The surface covered by the binder was a patch of short strands and loops, where exposed hydrophobic side chains and glycines lay among aspartates. It belonged to a protein annotated as Integron, from Aurantiacibacter gangjinensis, and the binder was a helical minibinder of 68 residues. Every structure and every effect on binding described here was computed, not measured.

Target sequence: MLVAPGVAAHDPADAQPVMIGLDGPNLDACGGYGEVDPLDPDGDNFLAVRAAPTTRSSIMDRIHTGQGLLFCDVDGDWVGVVYRGEGQDDWDCGTNINLPEPREYHGPCRHGWVHGDYVTLLIG

Starting binder: DIEEMIEYIERAIDKMFEFIYYYQKGMKTIARLMQKKFERAAAKLSGINPEIAEALKSLFDRVKRLLQ

Modelled complex:
């Protein structure tokens, strides 16, 4: 079994799984689809995807304006997202299903936590 | 400036309507995100017109109570 970078038994704040199915068995496992907002051209020009809903956790990916994101989880000001990486094939992320109970996302797509100020819901 | 104030008022109202819509559909995860975006718009508005920002926050509190 592979453990994501920063997921250590004694450091739970460094990794938090993105949960899917949180809104019950009658709705898709991830309820929304959105995008990374226009980023400040004087800033970093990317949005960090973090291992956990805190800036103190590892950066797992750097994504850019217009990246499509499935919105699956919310923790404080952070959104747990599932998304296809650059150059990834047309894989279904496995989230367009109804789940009897919430579960951790372990499907084929990338996932992690982004700050909600920098993303906009497009389809709910 | 008045244009900026109107922009944040409209944004806050939009997020309040989106909150109601998603909450009533049972999509509480997305509704919670709309609440956080409302709070951000209201915080920006507080820097421009705190009385209007407070009125919008009070309205949203009433909306949340009515949806219980």

Each variant was built on the working design, the best so far, and compared with it. Mutations always refer to the binder.

The first variant combined R32F, L33F and R40K in helix 2. R32 had hydrogen-bonded to the backbone of target V74, L33 had rested on target F71 and V79, and R40 had formed a salt bridge with target D117. The predicted outcome was a loss of affinity. No reliable binding pose emerged; the two new rings may have crowded the interface, though neither was tested alone.

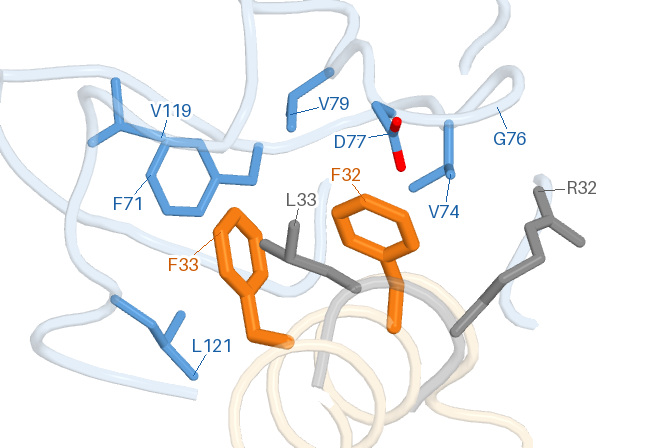
L33F and R32F near target F71, V74 and V79, with old side chains gray, new ones orange and target residues blue. Here and below, any dashes link polar atoms that lie close in one sampled model; the text follows the consensus of the predictions, so the two can differ.

G26W altered a loop glycine that grazed target D23 and L27, while L33Y replaced the leucine on target F71 and V79. Predicted binding was reduced. The complex could not be modelled with confidence, and added bulk at either site was a possible cause.

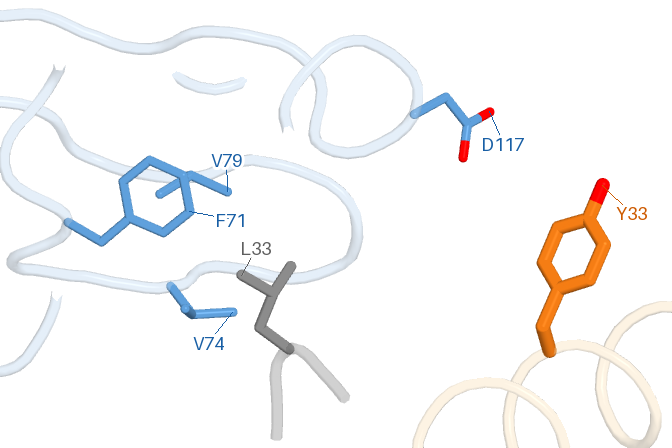
L33Y, overlaid on the earlier pose, near target F71, V74 and V79.

Y22K, K37I and R40Y came next. Y22, in helix 1, had lain against target L121 and G124, K37 had hydrogen-bonded to the backbone of target G116 and V119, and R40 had paired with target D117. The variant was predicted to be a poorer binder. Its placement was uncertain, plausibly because it gave up a packing ring and both cationic groups together.

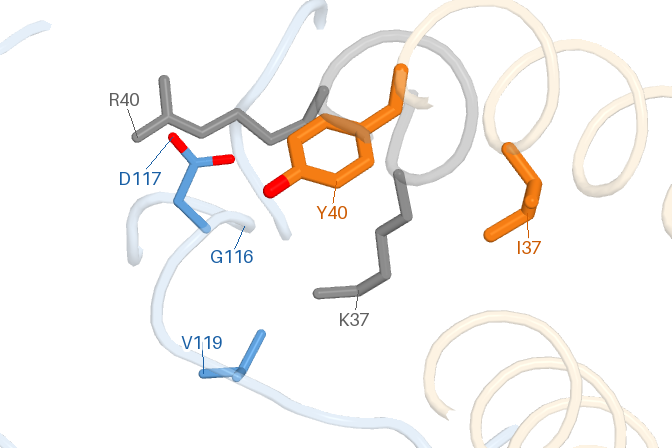
K37I and R40Y, overlaid on the earlier pose, near target G116, D117 and V119.

G26M alone changed the glycine that brushed target D23 and L27. In the model, this mutant looked like a step backward. It had no dependable pose. Since glycine contributed so little contact, its value probably lay in its small size or in the backbone angles it allowed the loop.

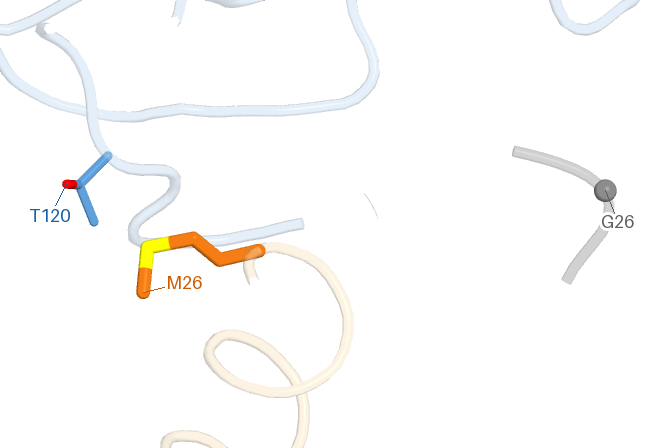
G26M, overlaid on the earlier pose, with target T120.

G26M was then joined by M27F and R32W. The loop residue M27 had covered target G31 and G124, and R32 had bonded to the backbone of target V74. The prediction was a loss of affinity. No convincing pose was found, and G26M could have sufficed to explain that.

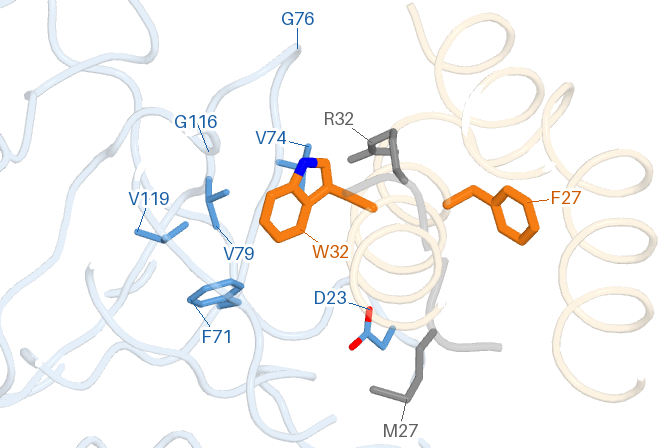
R32W and M27F near target D23, F71 and V74.

K15L changed a helix 1 residue with no steady target contact, and R40K changed the partner of target D117. Predicted binding improved, and this became the working design. L15 made no lasting contact, but K40 formed salt bridges with both target D77 and D117. Lysine may have fitted better between the acids, although a contribution from L15 could not be excluded.

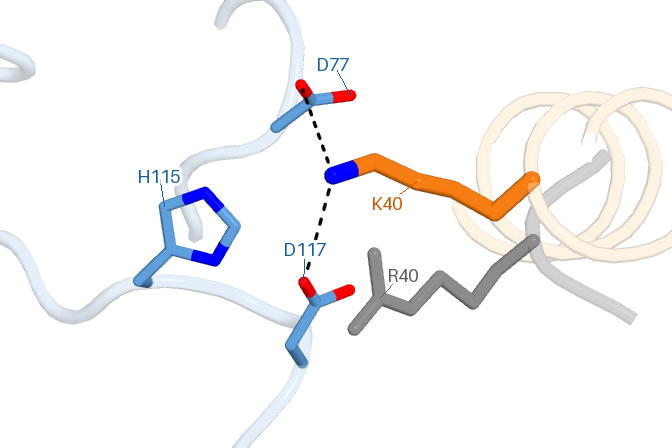
R40K with target D77, H115 and D117.

Y22R, L33Y and K37I together replaced the tyrosine on target L121, the leucine on target F71 and V79, and the lysine bonded to the backbone of target G116 and V119. The variant was predicted to be a far poorer binder. With no trustworthy pose, the loss could not be divided among the disturbed sites.

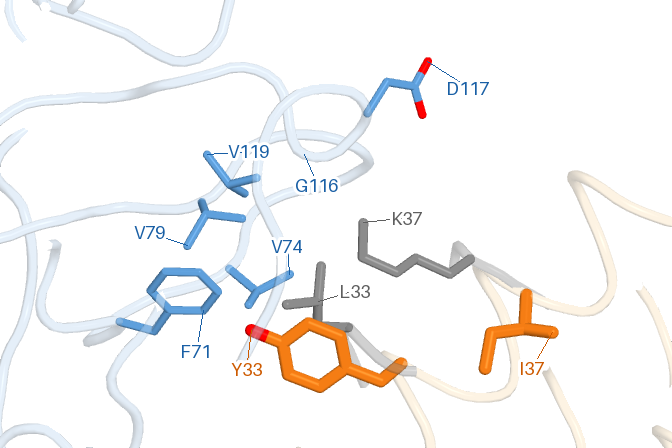
L33Y and K37I, overlaid on the earlier pose, near target F71, V79, G116 and V119.

I6R altered a helix 1 position away from the interface, and M27N replaced the methionine over target G31 and G124. The computed result looked like an improvement, and both were kept. R6 stayed clear of the target, while N27 hydrogen-bonded to the backbone of target G31, and binder I30 packed more broadly, reaching target G32 and F71. A small amide plausibly suited the exposed backbone around a glycine.

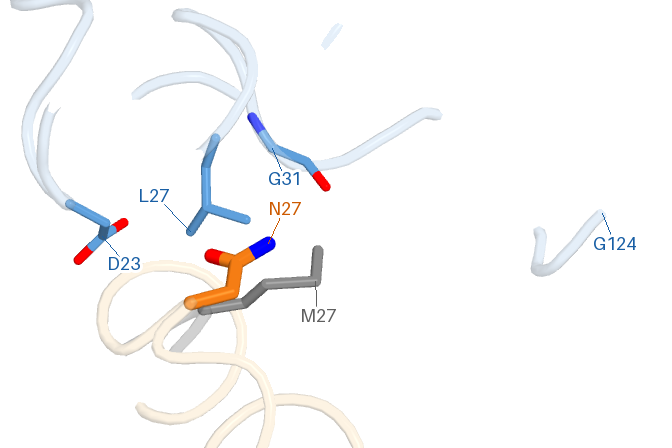
M27N with target D23, L27, G31 and G124.

E7M, M34P and I52L followed. Only M34, in helix 2, had steadily touched the target, at L121. The predicted outcome was a gain of affinity, and all three were carried forward. P34 still met target L121, and binder Y21 and Y22 gained packing on target I123, G124 and G32, although N27 lost its bond to target G31. Proline usually strains a helix, so the gain was hard to explain; the helices may have settled differently.

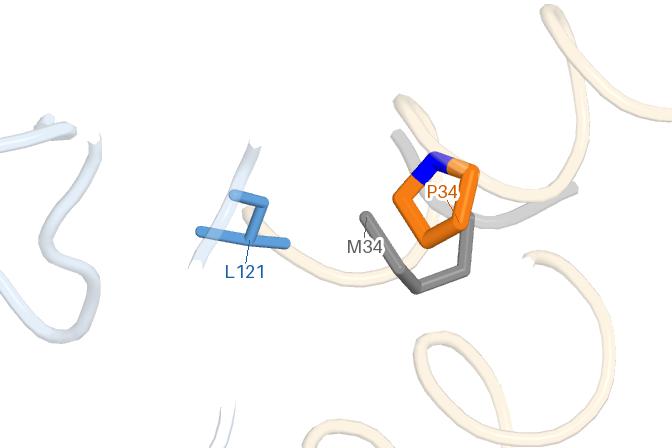
M34P with target L121.

I30A shortened the helix 2 residue nestled against target G31, F71, C72 and L121, and K40E reversed the charge facing target D117. Predicted binding was greatly reduced. No credible pose remained, consistent with a hollowed hydrophobic contact, repulsion between acids, or both.

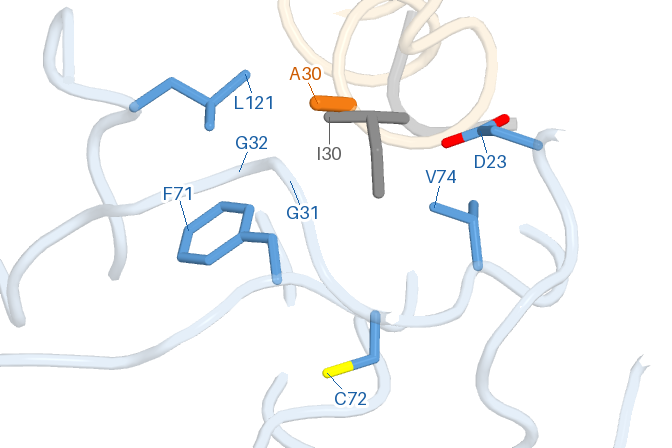
I30A with target G31, F71, C72 and L121.

E18K changed a helix 1 glutamate that leaned on target I123. The variant was predicted to be a better binder and became the working design. K18 packed on target L121 and I123 and hydrogen-bonded to the L121 backbone, while binder N27 gained a bond to target D23. Lysine probably succeeded by laying its hydrocarbon stem on the nonpolar patch and offering a donor that glutamate lacked.

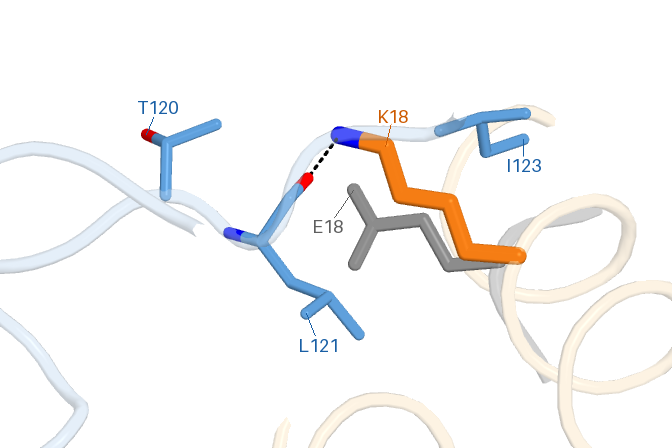
E18K with target T120, L121 and I123.

K37I and K40R replaced the lysine bonded to the backbone of target G116 and V119 and the lysine bridging target D77 and D117. As modelled, the mutant looked like a step backward. R40 kept both salt bridges, whereas I37 merely touched target G116, so the lost backbone bonds were the likelier cause.

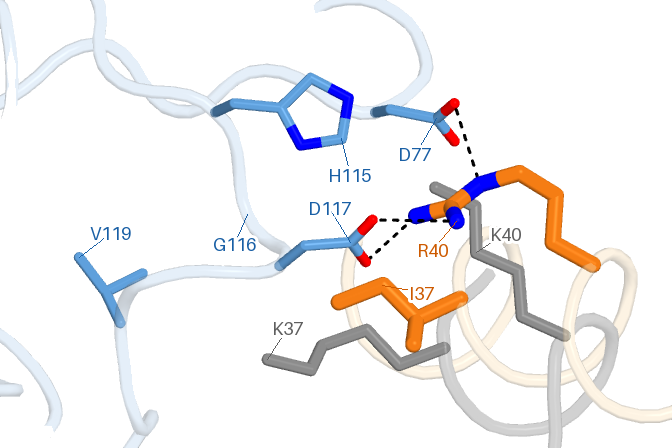
K40R and K37I with target D77, G116, D117 and V119.

Y21I exchanged the helix 1 tyrosine resting on target I123. The prediction was essentially no change in affinity, and the tyrosine was retained. I21 packed on the same residue, suggesting that this contact needed nonpolar surface more than a ring.

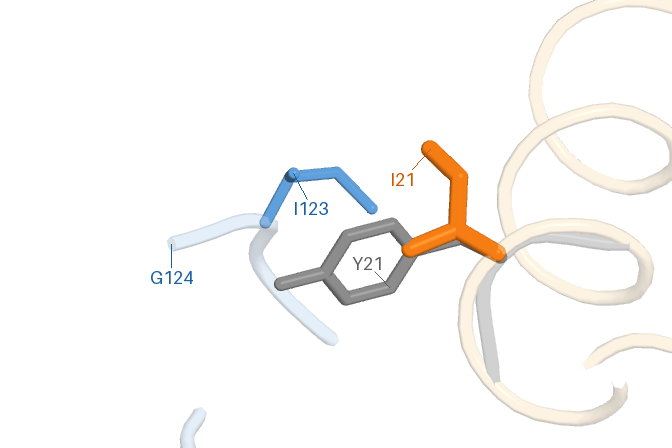
Y21I with target I123 and G124.

L33A and P34L changed neighbors that packed on target F71 and V79 and on target L121, respectively. Predicted binding fell sharply. The model gave no secure pose. Alanine may have left a gap, or removing proline may have undone a favorable helix geometry.

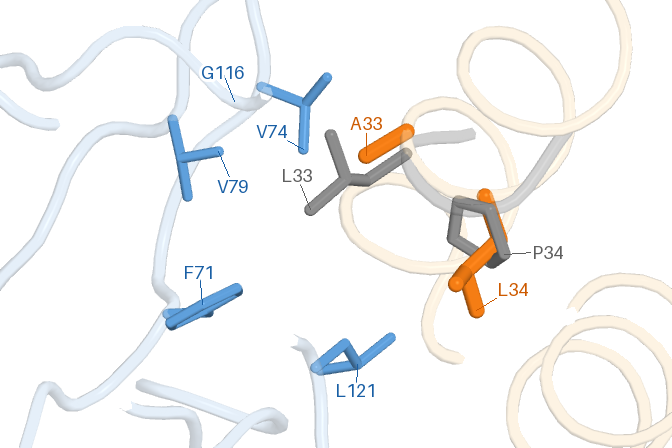
L33A and P34L, overlaid on the earlier pose, near target F71, V79 and L121.

K28E, I30W and K40M all lay in helix 2. The K28 backbone had bonded to target D23, I30 had filled the space by target G31, F71 and L121, and K40 had bridged target D77 and D117. The variant was predicted to be a much poorer binder. Its position could not be established; an oversized ring and less positive charge against an acidic surface were both plausible causes.

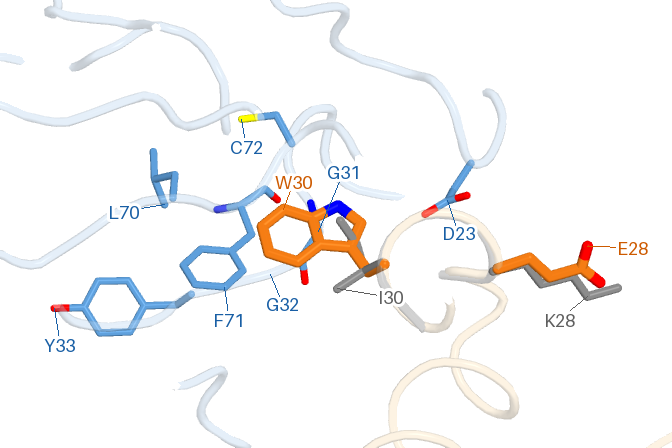
I30W and K28E, overlaid on the earlier pose, near target D23, G31 and F71.

Y22Q and G26K came together. Y22 had packed on target G32, L121 and L122 and bonded to the L122 backbone, while G26 had skimmed target D23 and L27. In the model, this looked like a large step backward. Q22 retained only target L121, and K26 met target L27. Losing the ring's broad contact and the loop's glycine probably outweighed that addition.

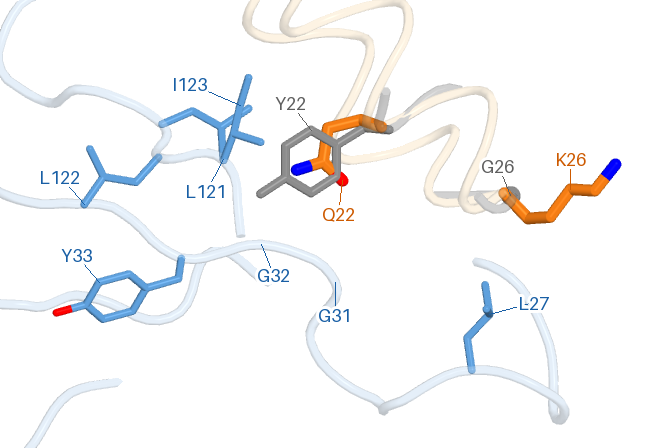
Y22Q and G26K with target L27, G32, L121 and L122.

K28Y and R32I altered the residues hydrogen-bonded to target D23 and to the backbone of target V74. The predicted outcome was no appreciable change in affinity, and neither was adopted. Y28 kept its bond, which came from the main chain, and I32 packed on target V74, perhaps compensating for arginine's lost bond.

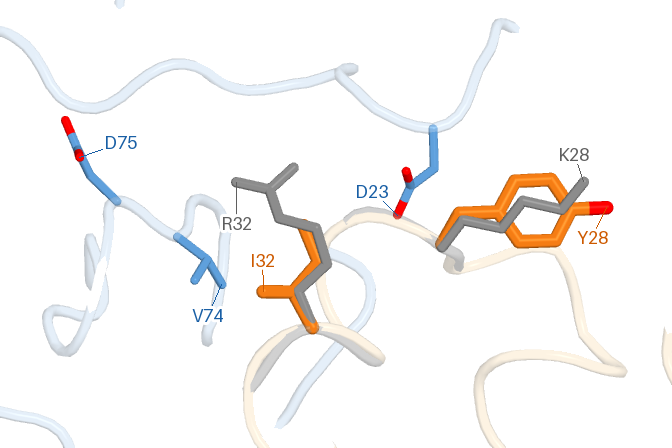
K28Y and R32I with target D23, V74 and D75.

I30V trimmed the residue on target G31, G32, F71, C72 and L121, and L33E put an acid in place of the leucine on target F71 and V79. Predicted binding was about unchanged, so the working design stood. V30 lost only target C72, and E33 still packed on target F71. Glutamate's stem may have partly substituted for leucine, though the contacts did not fully explain this tolerance.

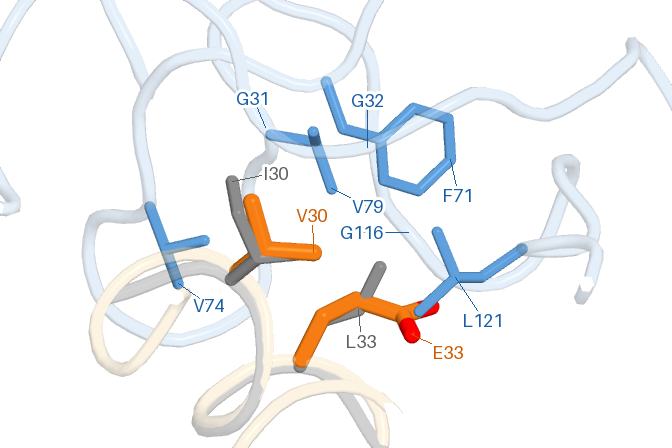
I30V and L33E with target G31, F71, V79 and L121.

G26A and N27D changed the loop, where G26 lay lightly against target D23 and L27, and N27 bonded to target D23 and touched target G31. The variant was predicted to be a far poorer binder. No firm pose was obtained. Aspartate would have placed an acid beside target D23, and alanine may have restricted the turn.

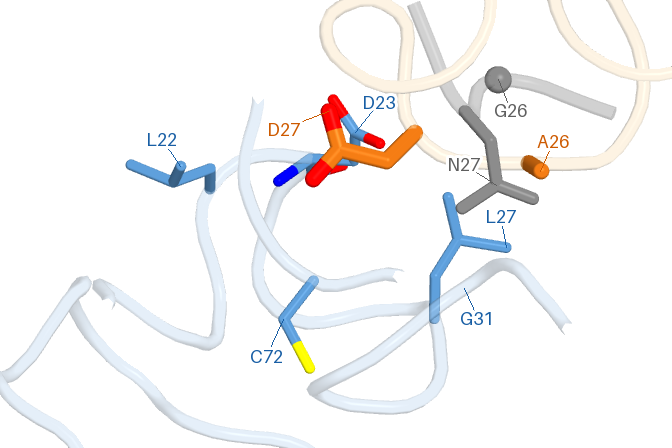
N27D and G26A, overlaid on the earlier pose, near target D23, L27 and G31.

The best design overall was the one completed by E18K, which also carried I6R, E7M, K15L, M27N, M34P, R40K and I52L. It was predicted to bind far better than the start, with a confidently modelled interface.

Final binder: DIEEMRMYIERAIDLMFKFIYYYQKGNKTIARLPQKKFEKAAAKLSGINPELAEALKSLFDRVKRLLQ

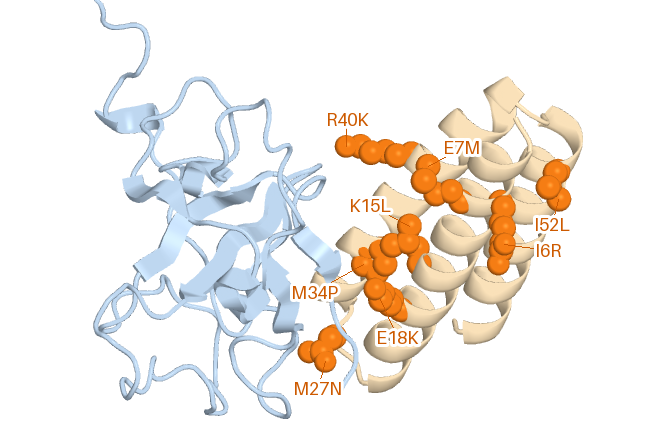
The final complex, with the target pale blue, the binder pale orange and side chains differing from the start as orange spheres.

For this target, the predictions favored a compact hydrophobic center bordered by hydrogen-bond donors and positive charge. The center was a branched aliphatic residue at binder position 30, with L33 and P34 beside it and tyrosine at 22, together covering target G31, G32, F71, V79 and L121. At the border, lysines at binder positions 18 and 37 reached target backbone, lysine at 40 met target D77 and D117, and binder N27 and T29 engaged target D23, although T29 was never varied. Binder positions 21, 28 and 32 accepted some substitutions, and 33 tolerated glutamate alongside valine at 30.

The clearest thing to avoid was replacing binder G26. The predictions also disfavored aromatic rings at binder positions 30, 32 and 33, alanine at 30 or 33, acids at 27 or 40, and loss of Y22 or K37, but those warnings all rested on mutations made in combination.